Target, a Rieske domain-containing protein: MWVKVLDSAPKEGTMVKVTADDKNLFVTMNNGTLYAAENRCPHEDIELTLGCLKGNRVKCSLHGYSFDLVTGDSSEEDVDNMLTYPVKQENNEIYIEV

Starting nanobody (both chains are numbered sequentially): QVQLQESGGGLVQAGGSLRLSCAASGTLDNVAMVGWYRQAPGKEREFVAAILSDGRLVYADSVKGRFTISRDNAKNTVYLQMNSLKPEDTAVYYCAVWDEDRDEGIYIGYWGQGTQVTVSS

Backbone model:
Amino acid sequence: MWVKVLDSAPKEGTMVKVTADDKNLFVTMNNGTLYAAENRCPHEDIELTLGCLKGNRVKCSLHGYSFDLVTGDSSEEDVDNMLTYPVKQENNEIYIEV
Amino acid sequence: QVQLQESGGGLVQAGGSLRLSCAASGTLDNVAMVGWYRQAPGKEREFVAAILSDGRLVYADSVKGRFTISRDNAKNTVYLQMNSLKPEDTAVYYCAVWDEDRDEGIYIGYWGQGTQVTVSS
């Protein structure tokens, strides 16, 4: 199910908190590509939007573990992966499939 | 605009203690997290301690049991009590505050200028 979450794409390099189907997610524009994921660091249960983007990864603000925007792969073997979600832009609006 | 001012750094011998303070000025709408970070020469800035919006205290493994973060809401001040200091704790210490902009759905991070802590052996 595609849920509208934003009226327009985030600015390049920003992470915007959104809610879809009662899930705390974020949308980001990184190097011209949209990504969406659960807004939760698997290690500390803290919002990833408190962190930063570095390369094609989001870096958690606490211990600095990072997660791939495409795959969700964690930088650490003993830390669970970030949950990623399909995202699209249609008529300037942003949708996430939940 | 929010400004952060750290104080309490200095030179101390190994095994000693220091208490860092971070006073915040300006208007904060909704503080999501306050914390302390440090940066040693030639290294990346690293996390030390934080107070989350739900009240949880989180510490880096290297400082657990030696450092204590706290805040005084009446004085709008965050503290870092550093005990049993080691030469490895030598760094510039920064306080940071994240405020939520609920209209834009983003967090805004504010950083202090830093205070030097030097631990001699």
């Amino acid at each position: 199910m595609w849920v509208k979450v934003l009226d327009s794409a985030p600015k390049e390099g920003t992470m915007v908190k959104v809610t879809a189907d009662d899930k705390n997610l974020f949308v980001t524009m990184n190097n011209g590509t949209l990504y969406a994921a659960e807004n939760r660091c698997p290690h500390e249960d803290i919002e990833l939007t408190l962190g930063c983007l570095k390369g094609n990864r989001v870096k958690c603000s606490l211990h600095g573990y990072s997660f791939d925007l495409v795959t969700g792969d964690s930088s650490e073997e003993d830390v669970d992966n970030m949950l990623t979600y399909p995202v699209k832009q249609e008529n300037n609006e942003i949708y996430i499939e939940v | 605009q929010v400004q952060l001012q750290e104080s309490g750094g200095g030179l101390v011998q190994a095994g000693g203690s220091l208490r860092l303070s971070c006073a915040a000025s300006g208007t904060l709408d909704n503080v999501a997290m306050v914390g302390w970070y440090r940066q040693a020469p030639g290294k990346e800035r690293e996390f030390v301690a934080a107070i989350l919006s739900d009240g949880r205290l989180v510490y880096a493994d290297s400082v657990k049991g030696r450092f204590t973060i706290s805040r005084d809401n009446a004085k709008n001040t965050v503290y870092l009590q550093m005990n049993s200091l080691k030469p490895e704790d030598t760094a510039v210490y920064y306080c940071a505050v994240w405020d939520e902009d609920r209209d834009e759905g983003i967090y805004i991070g504010y950083w202090g200028q830093g205070t030097q802590v030097t631990v001699s052996s």

All structures and outcomes described here are computed from models of the binding interface, not measured.

## Mutant 1: Ile106Ser

Ile106Ser is expected to weaken binding greatly. In the starting design, Ile106 of the binder's CDR3 rests against target Val16; with serine, the complex cannot be modelled reliably. A small polar side chain is probably a poor partner for this hydrophobic spot, and the starting design remains the running best.

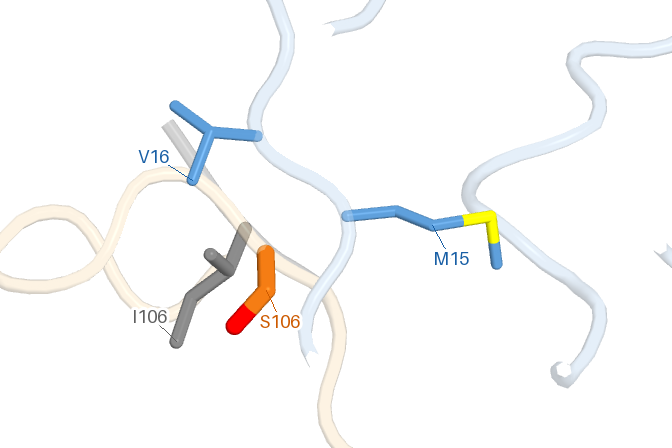
Ile106Ser beside target Met15 and Val16, with the old side chain in gray, the new one in orange and target residues in blue. Each close-up shows one of several predicted models, with close polar atoms joined by dashes; the text goes by what most predictions agree on, which may be fewer bonds.

## Mutant 2: Trp98Glu+Glu100Leu+Gly105Asn

The predicted grip of the Trp98Glu+Glu100Leu+Gly105Asn mutant loosens sharply. In the unmutated CDR3, Trp98 lies against target Leu50 and hydrogen-bonds to its backbone, Glu100 forms a salt bridge with target Lys17, and Gly105 pairs backbone to backbone with that lysine. The mutant has no dependable placement, and the loss cannot be assigned to any one mutation.

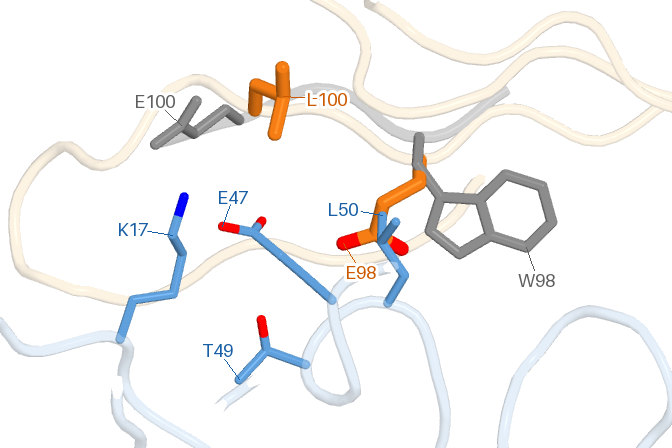
Trp98Glu+Glu100Leu, overlaid on the earlier design's pose, with target Lys17, Glu47, Thr49 and Leu50.

## Mutant 3: Gly105Ala

The Gly105Ala mutant is predicted to bind about as tightly as the running best. Alanine keeps the backbone hydrogen bond with target Lys17 and adds packing against it. The position evidently has room for a side chain, but the methyl group brings no clear benefit and is not kept.

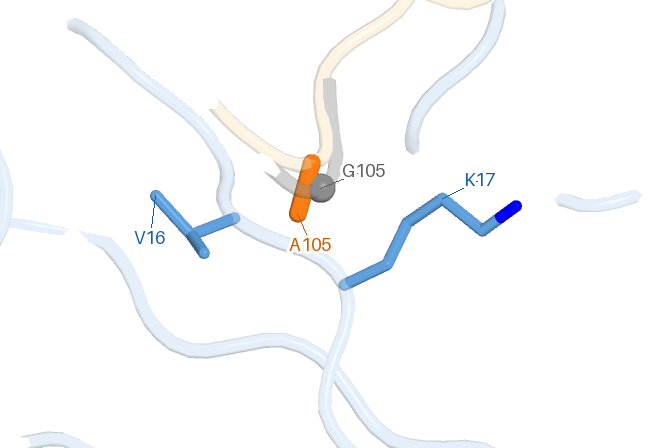
Gly105Ala with target Val16 and Lys17.

## Mutant 4: Val34Ser

With Val34Ser, computed affinity improves over the running best. Neither residue at this CDR1 position touches the target consistently, and the binder's framework Glu44 loses its salt bridges to target Lys54 and Lys59. The contacts therefore do not explain the gain. Ser34 is carried forward.

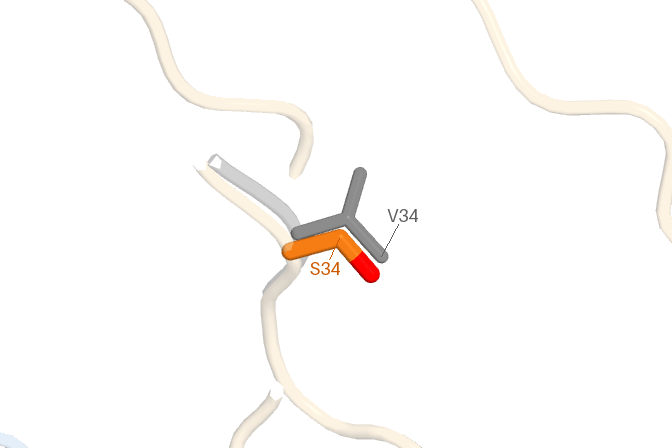
Val34Ser, with no target residue near enough to be drawn.

## Mutant 5: Trp98Lys+Glu100Asp+Ile106Gln

Incorporating Trp98Lys+Glu100Asp+Ile106Gln is predicted to reduce affinity severely. Charged or polar side chains replace those that cover target Leu50 and Val16, and the acid that reaches target Lys17 is shortened. No trustworthy binding mode emerges. Lost hydrophobic packing is a plausible cause, although the mutations are not separated.

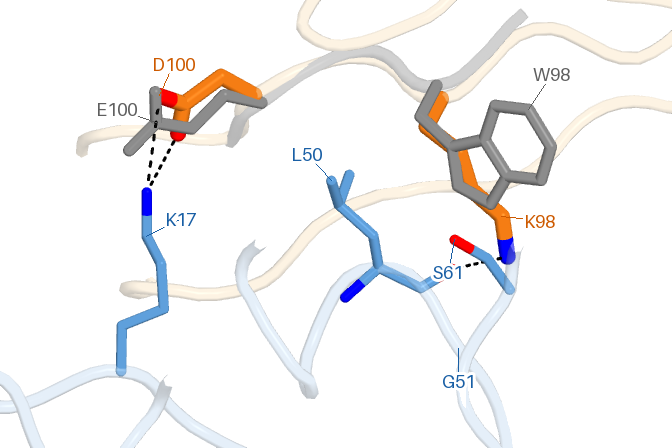
Trp98Lys+Glu100Asp with target Lys17, Leu50, Gly51 and Ser61.

## Mutant 6: Leu52Tyr

Leu52Tyr is expected to weaken binding substantially. Leu52 of CDR2 only grazes target Ile46 in the running best, yet tyrosine leaves the binder's position on the target uncertain. The site may not accommodate a bulky, rigid ring, and leucine stays.

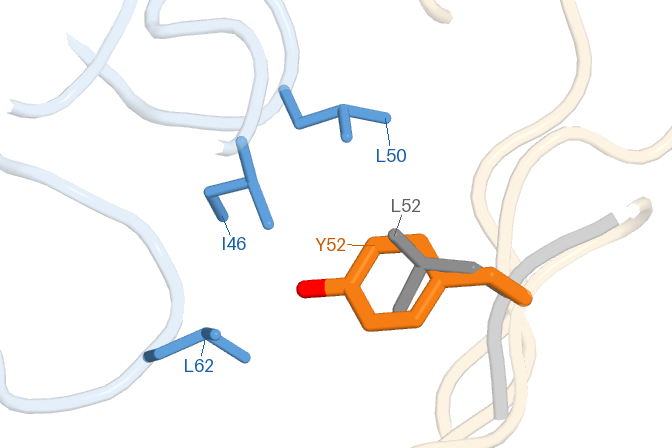
Leu52Tyr, overlaid on the earlier design's pose, with target Ile46, Leu50 and Leu62.

## Mutant 7: Val58His

The modelled grip of the Val58His mutant tightens. Valine at this CDR2 position contacts target Leu62. Histidine preserves that contact while also lying against target Glu44 and hydrogen-bonding to it, and binder Met33 gains contact with target Ile46. The imidazole probably suits a site where a hydrophobic residue adjoins an acid, since it can both pack and donate a hydrogen bond. His58 joins the running best.

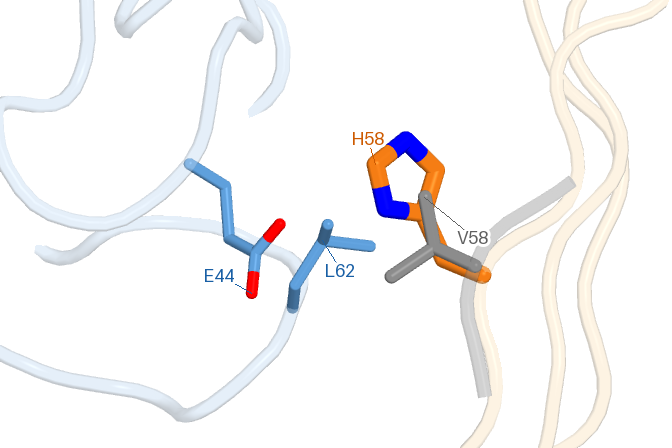
Val58His with target Glu44 and Leu62.

## Mutant 8: His58Asp+Gly105Lys+Ile106Tyr

The His58Asp+Gly105Lys+Ile106Tyr mutant is predicted to bind far less tightly than the running best. Asp58 still meets target Leu62, but replaces the hydrogen bond to target Glu44 with a nearby like charge. Tyr106 leaves target Val16 and only brushes target Met15 and Lys17, while Lys105 keeps the backbone bond and picks up Val16. Both repulsion and the loss of isoleucine may contribute.

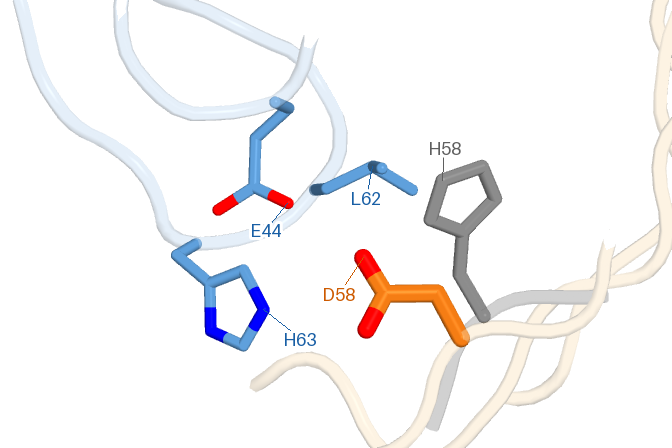
His58Asp with target Glu44, Leu62 and His63.

## Mutant 9: Tyr107Val

Incorporating Tyr107Val sharply reduces computed affinity. Tyr107 of CDR3 hydrogen-bonds to target Lys17 and Glu47 and nestles against both, as well as target Thr49 and Leu50. Valine gives no well-defined complex, presumably because it has neither the reach nor the hydroxyl to serve this patch.

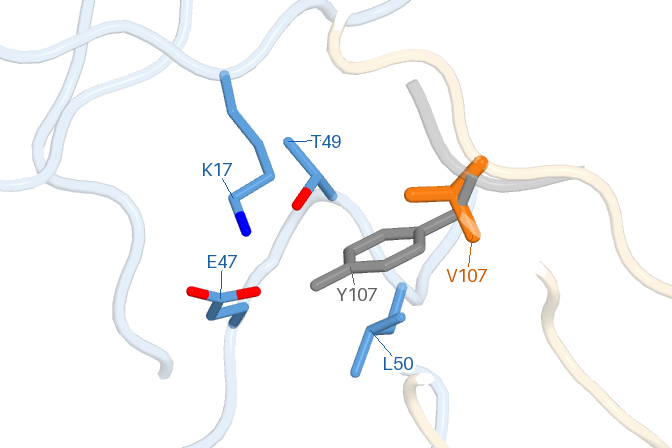
Tyr107Val with target Lys17, Glu47, Thr49 and Leu50.

## Mutant 10: Trp98Tyr

Trp98Tyr is expected to weaken binding. Tyrosine still lies against target Leu50, but the hydrogen bond to that residue's backbone disappears. An aromatic ring alone thus seems insufficient: the indole probably supplies a well-placed donor along with its broad face. Trp98 is retained.

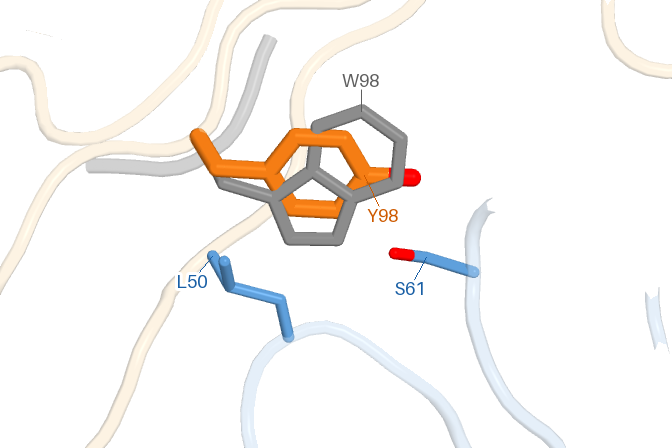
Trp98Tyr with target Leu50 and Ser61.

## Mutant 11: Leu52Phe

The predicted grip of the Leu52Phe mutant loosens. Phenylalanine contacts target Ile46 as leucine does, but binder Met33 loses its own contact with that residue. Together with Leu52Tyr, this suggests that a ring here disturbs the neighbouring packing even without a hydroxyl.

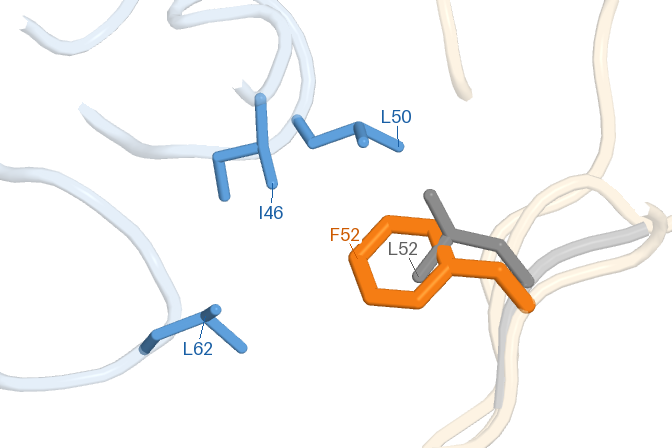
Leu52Phe with target Ile46, Leu50 and Leu62.

## Mutant 12: Met33Leu

The Met33Leu mutant is modelled as binding much less tightly than the running best. Met33 of CDR1 spans target Ile46, Leu50 and Leu62, whereas leucine reaches only Leu50. Both side chains are hydrophobic, so methionine's advantage probably lies in its length and unbranched flexibility.

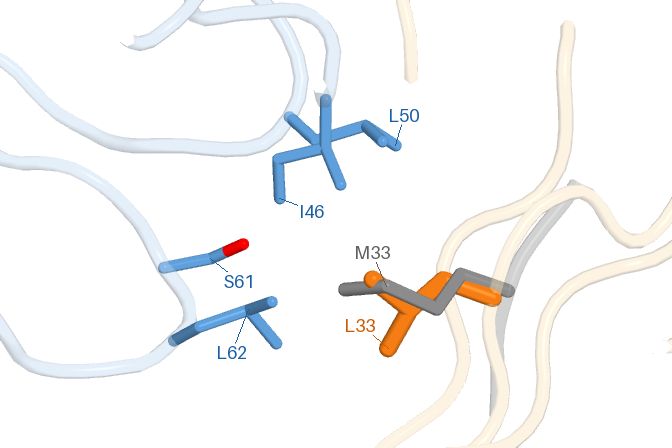
Met33Leu with target Ile46, Leu50, Ser61 and Leu62.

## Mutant 13: Asp99Glu+Asp103Glu+Gly105Asn

With Asp99Glu+Asp103Glu+Gly105Asn, predicted affinity improves over the running best. CDR3 positions 99 and 103 make no persistent target contact before or after. Asn105 keeps the backbone hydrogen bond with target Lys17 and adds packing against it. Alanine made the same contacts without benefit, however, so the gain cannot simply be credited to that packing. All three mutations are carried forward.

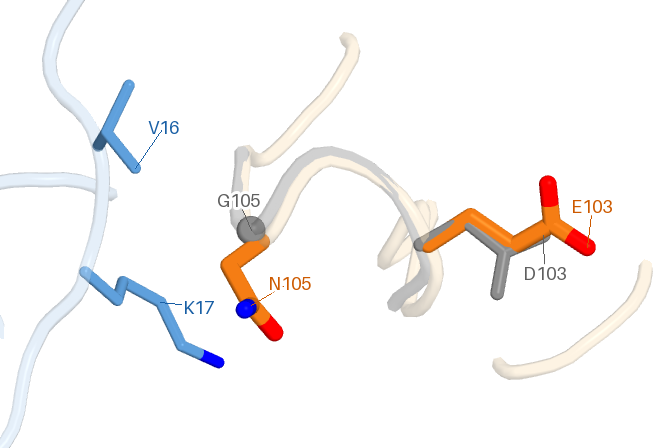
Asp103Glu+Gly105Asn with target Val16 and Lys17.

## Mutant 14: Tyr107Met

Incorporating Tyr107Met is predicted to reduce affinity. Methionine maintains contact with target Thr49 and Leu50 but gives up the hydrogen bonds and packing with target Lys17 and Glu47. Binder Leu52 also parts from target Ile46. Methionine appears to serve only the uncharged side of the patch, and tyrosine stays.

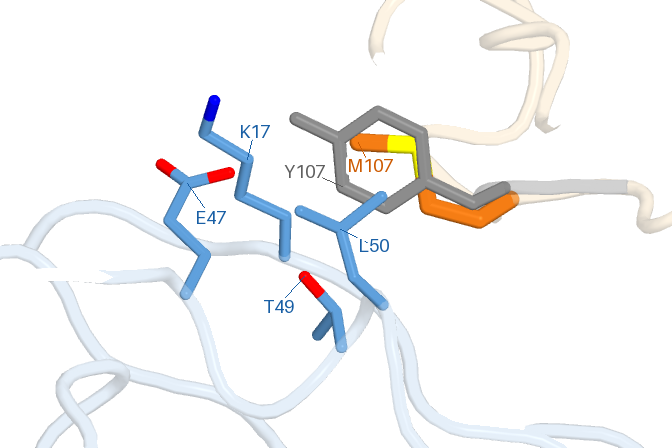
Tyr107Met with target Lys17, Glu47, Thr49 and Leu50.

## Mutant 15: Met33Phe+Tyr59Phe+Glu100Ser

Met33Phe+Tyr59Phe+Glu100Ser is expected to weaken binding greatly. Phe33 touches target Ile46 in addition to Leu50 and Leu62, which methionine contacts in the running best. CDR2 position 59 merely skims target His63 with either ring. Ser100 loses the salt bridge to target Lys17 and makes no lasting contact in its place. That loss is a likely contributor, but harm from either phenylalanine cannot be excluded.

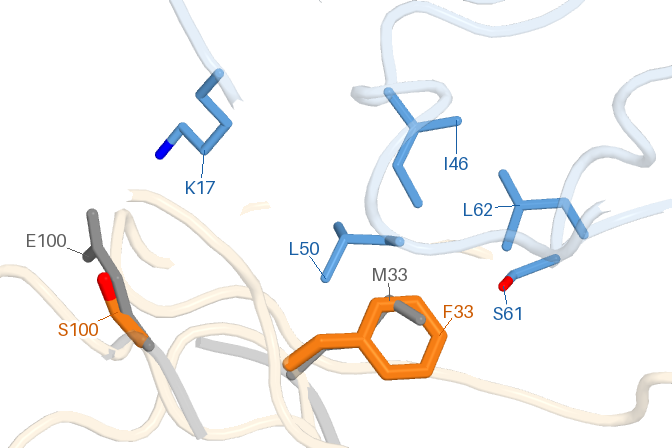
Met33Phe+Glu100Ser with target Lys17, Ile46, Leu50, Ser61 and Leu62.

## Mutant 16: His58Lys+Asn105Lys+Tyr107Phe

The computed grip of the His58Lys+Asn105Lys+Tyr107Phe mutant loosens. Lys58 stays against target Leu62 and engages target Glu44 through a salt bridge and a hydrogen bond to its backbone, while Lys105 reproduces the contacts of asparagine. Phe107 packs like tyrosine but lacks its hydrogen bonds to target Lys17 and Glu47, and binder Leu52 loses target Ile46. The missing hydroxyl may outweigh the new salt bridge, though no mutant isolates either.

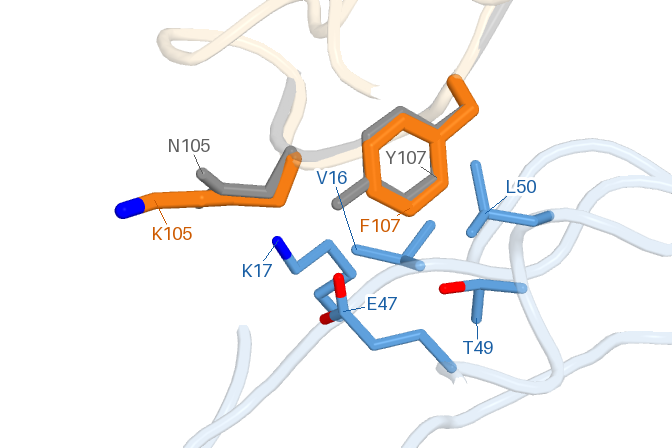
Asn105Lys+Tyr107Phe with target Val16, Lys17, Glu47, Thr49 and Leu50.

## Final design and target preferences

The best design overall is mutant 13, which carries Val34Ser+Val58His+Asp99Glu+Asp103Glu+Gly105Asn. Its interface is modelled with confidence, and it is predicted to bind far better than the starting nanobody.

Final sequence: QVQLQESGGGLVQAGGSLRLSCAASGTLDNVAMSGWYRQAPGKEREFVAAILSDGRLHYADSVKGRFTISRDNAKNTVYLQMNSLKPEDTAVYYCAVWEEDREENIYIGYWGQGTQVTVSS

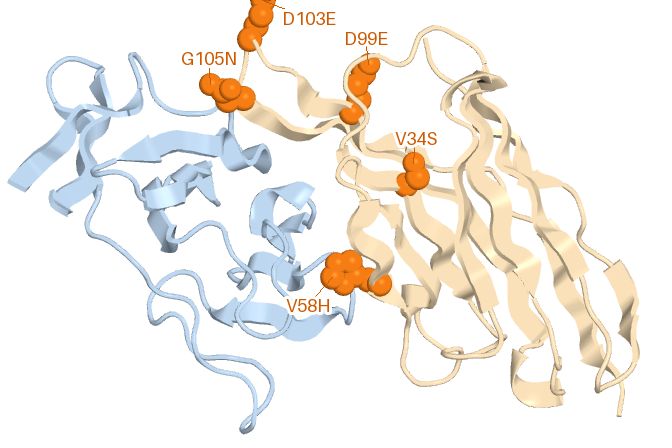
The whole final complex, with the target in pale blue, the binder in pale orange and side chains that differ from the start as orange spheres.

The predictions favor a binder that covers the target's hydrophobic residues while satisfying the polar groups beside them. In CDR3, this means tryptophan at 98 to pack and hydrogen-bond at target Leu50, isoleucine at 106 against target Val16, and tyrosine at 107 to bridge target Lys17 and Glu47. Glutamate at 100 also appears useful opposite Lys17, although it is changed only in combination. Position 105 bonds through its backbone and accepts alanine or asparagine.

Around target Ile46, Leu50 and Leu62, the predictions favor a flexible methionine at binder position 33 and leucine at 52. At 58 they prefer histidine, which reaches both target Leu62 and Glu44, and at 34 serine, for reasons the contacts do not reveal. Binder Tyr37, Phe47 and Arg56 engage target Ser61, Leu62 and Asp45, respectively, but are untested.

The changes to avoid, on these predictions, are aromatic rings at binder position 52, leucine at 33, serine at 106, and replacements at 98 or 107 that keep some packing but surrender hydrogen bonds. With less certainty, the same applies to an acid at 58 and to removing the acid at 100.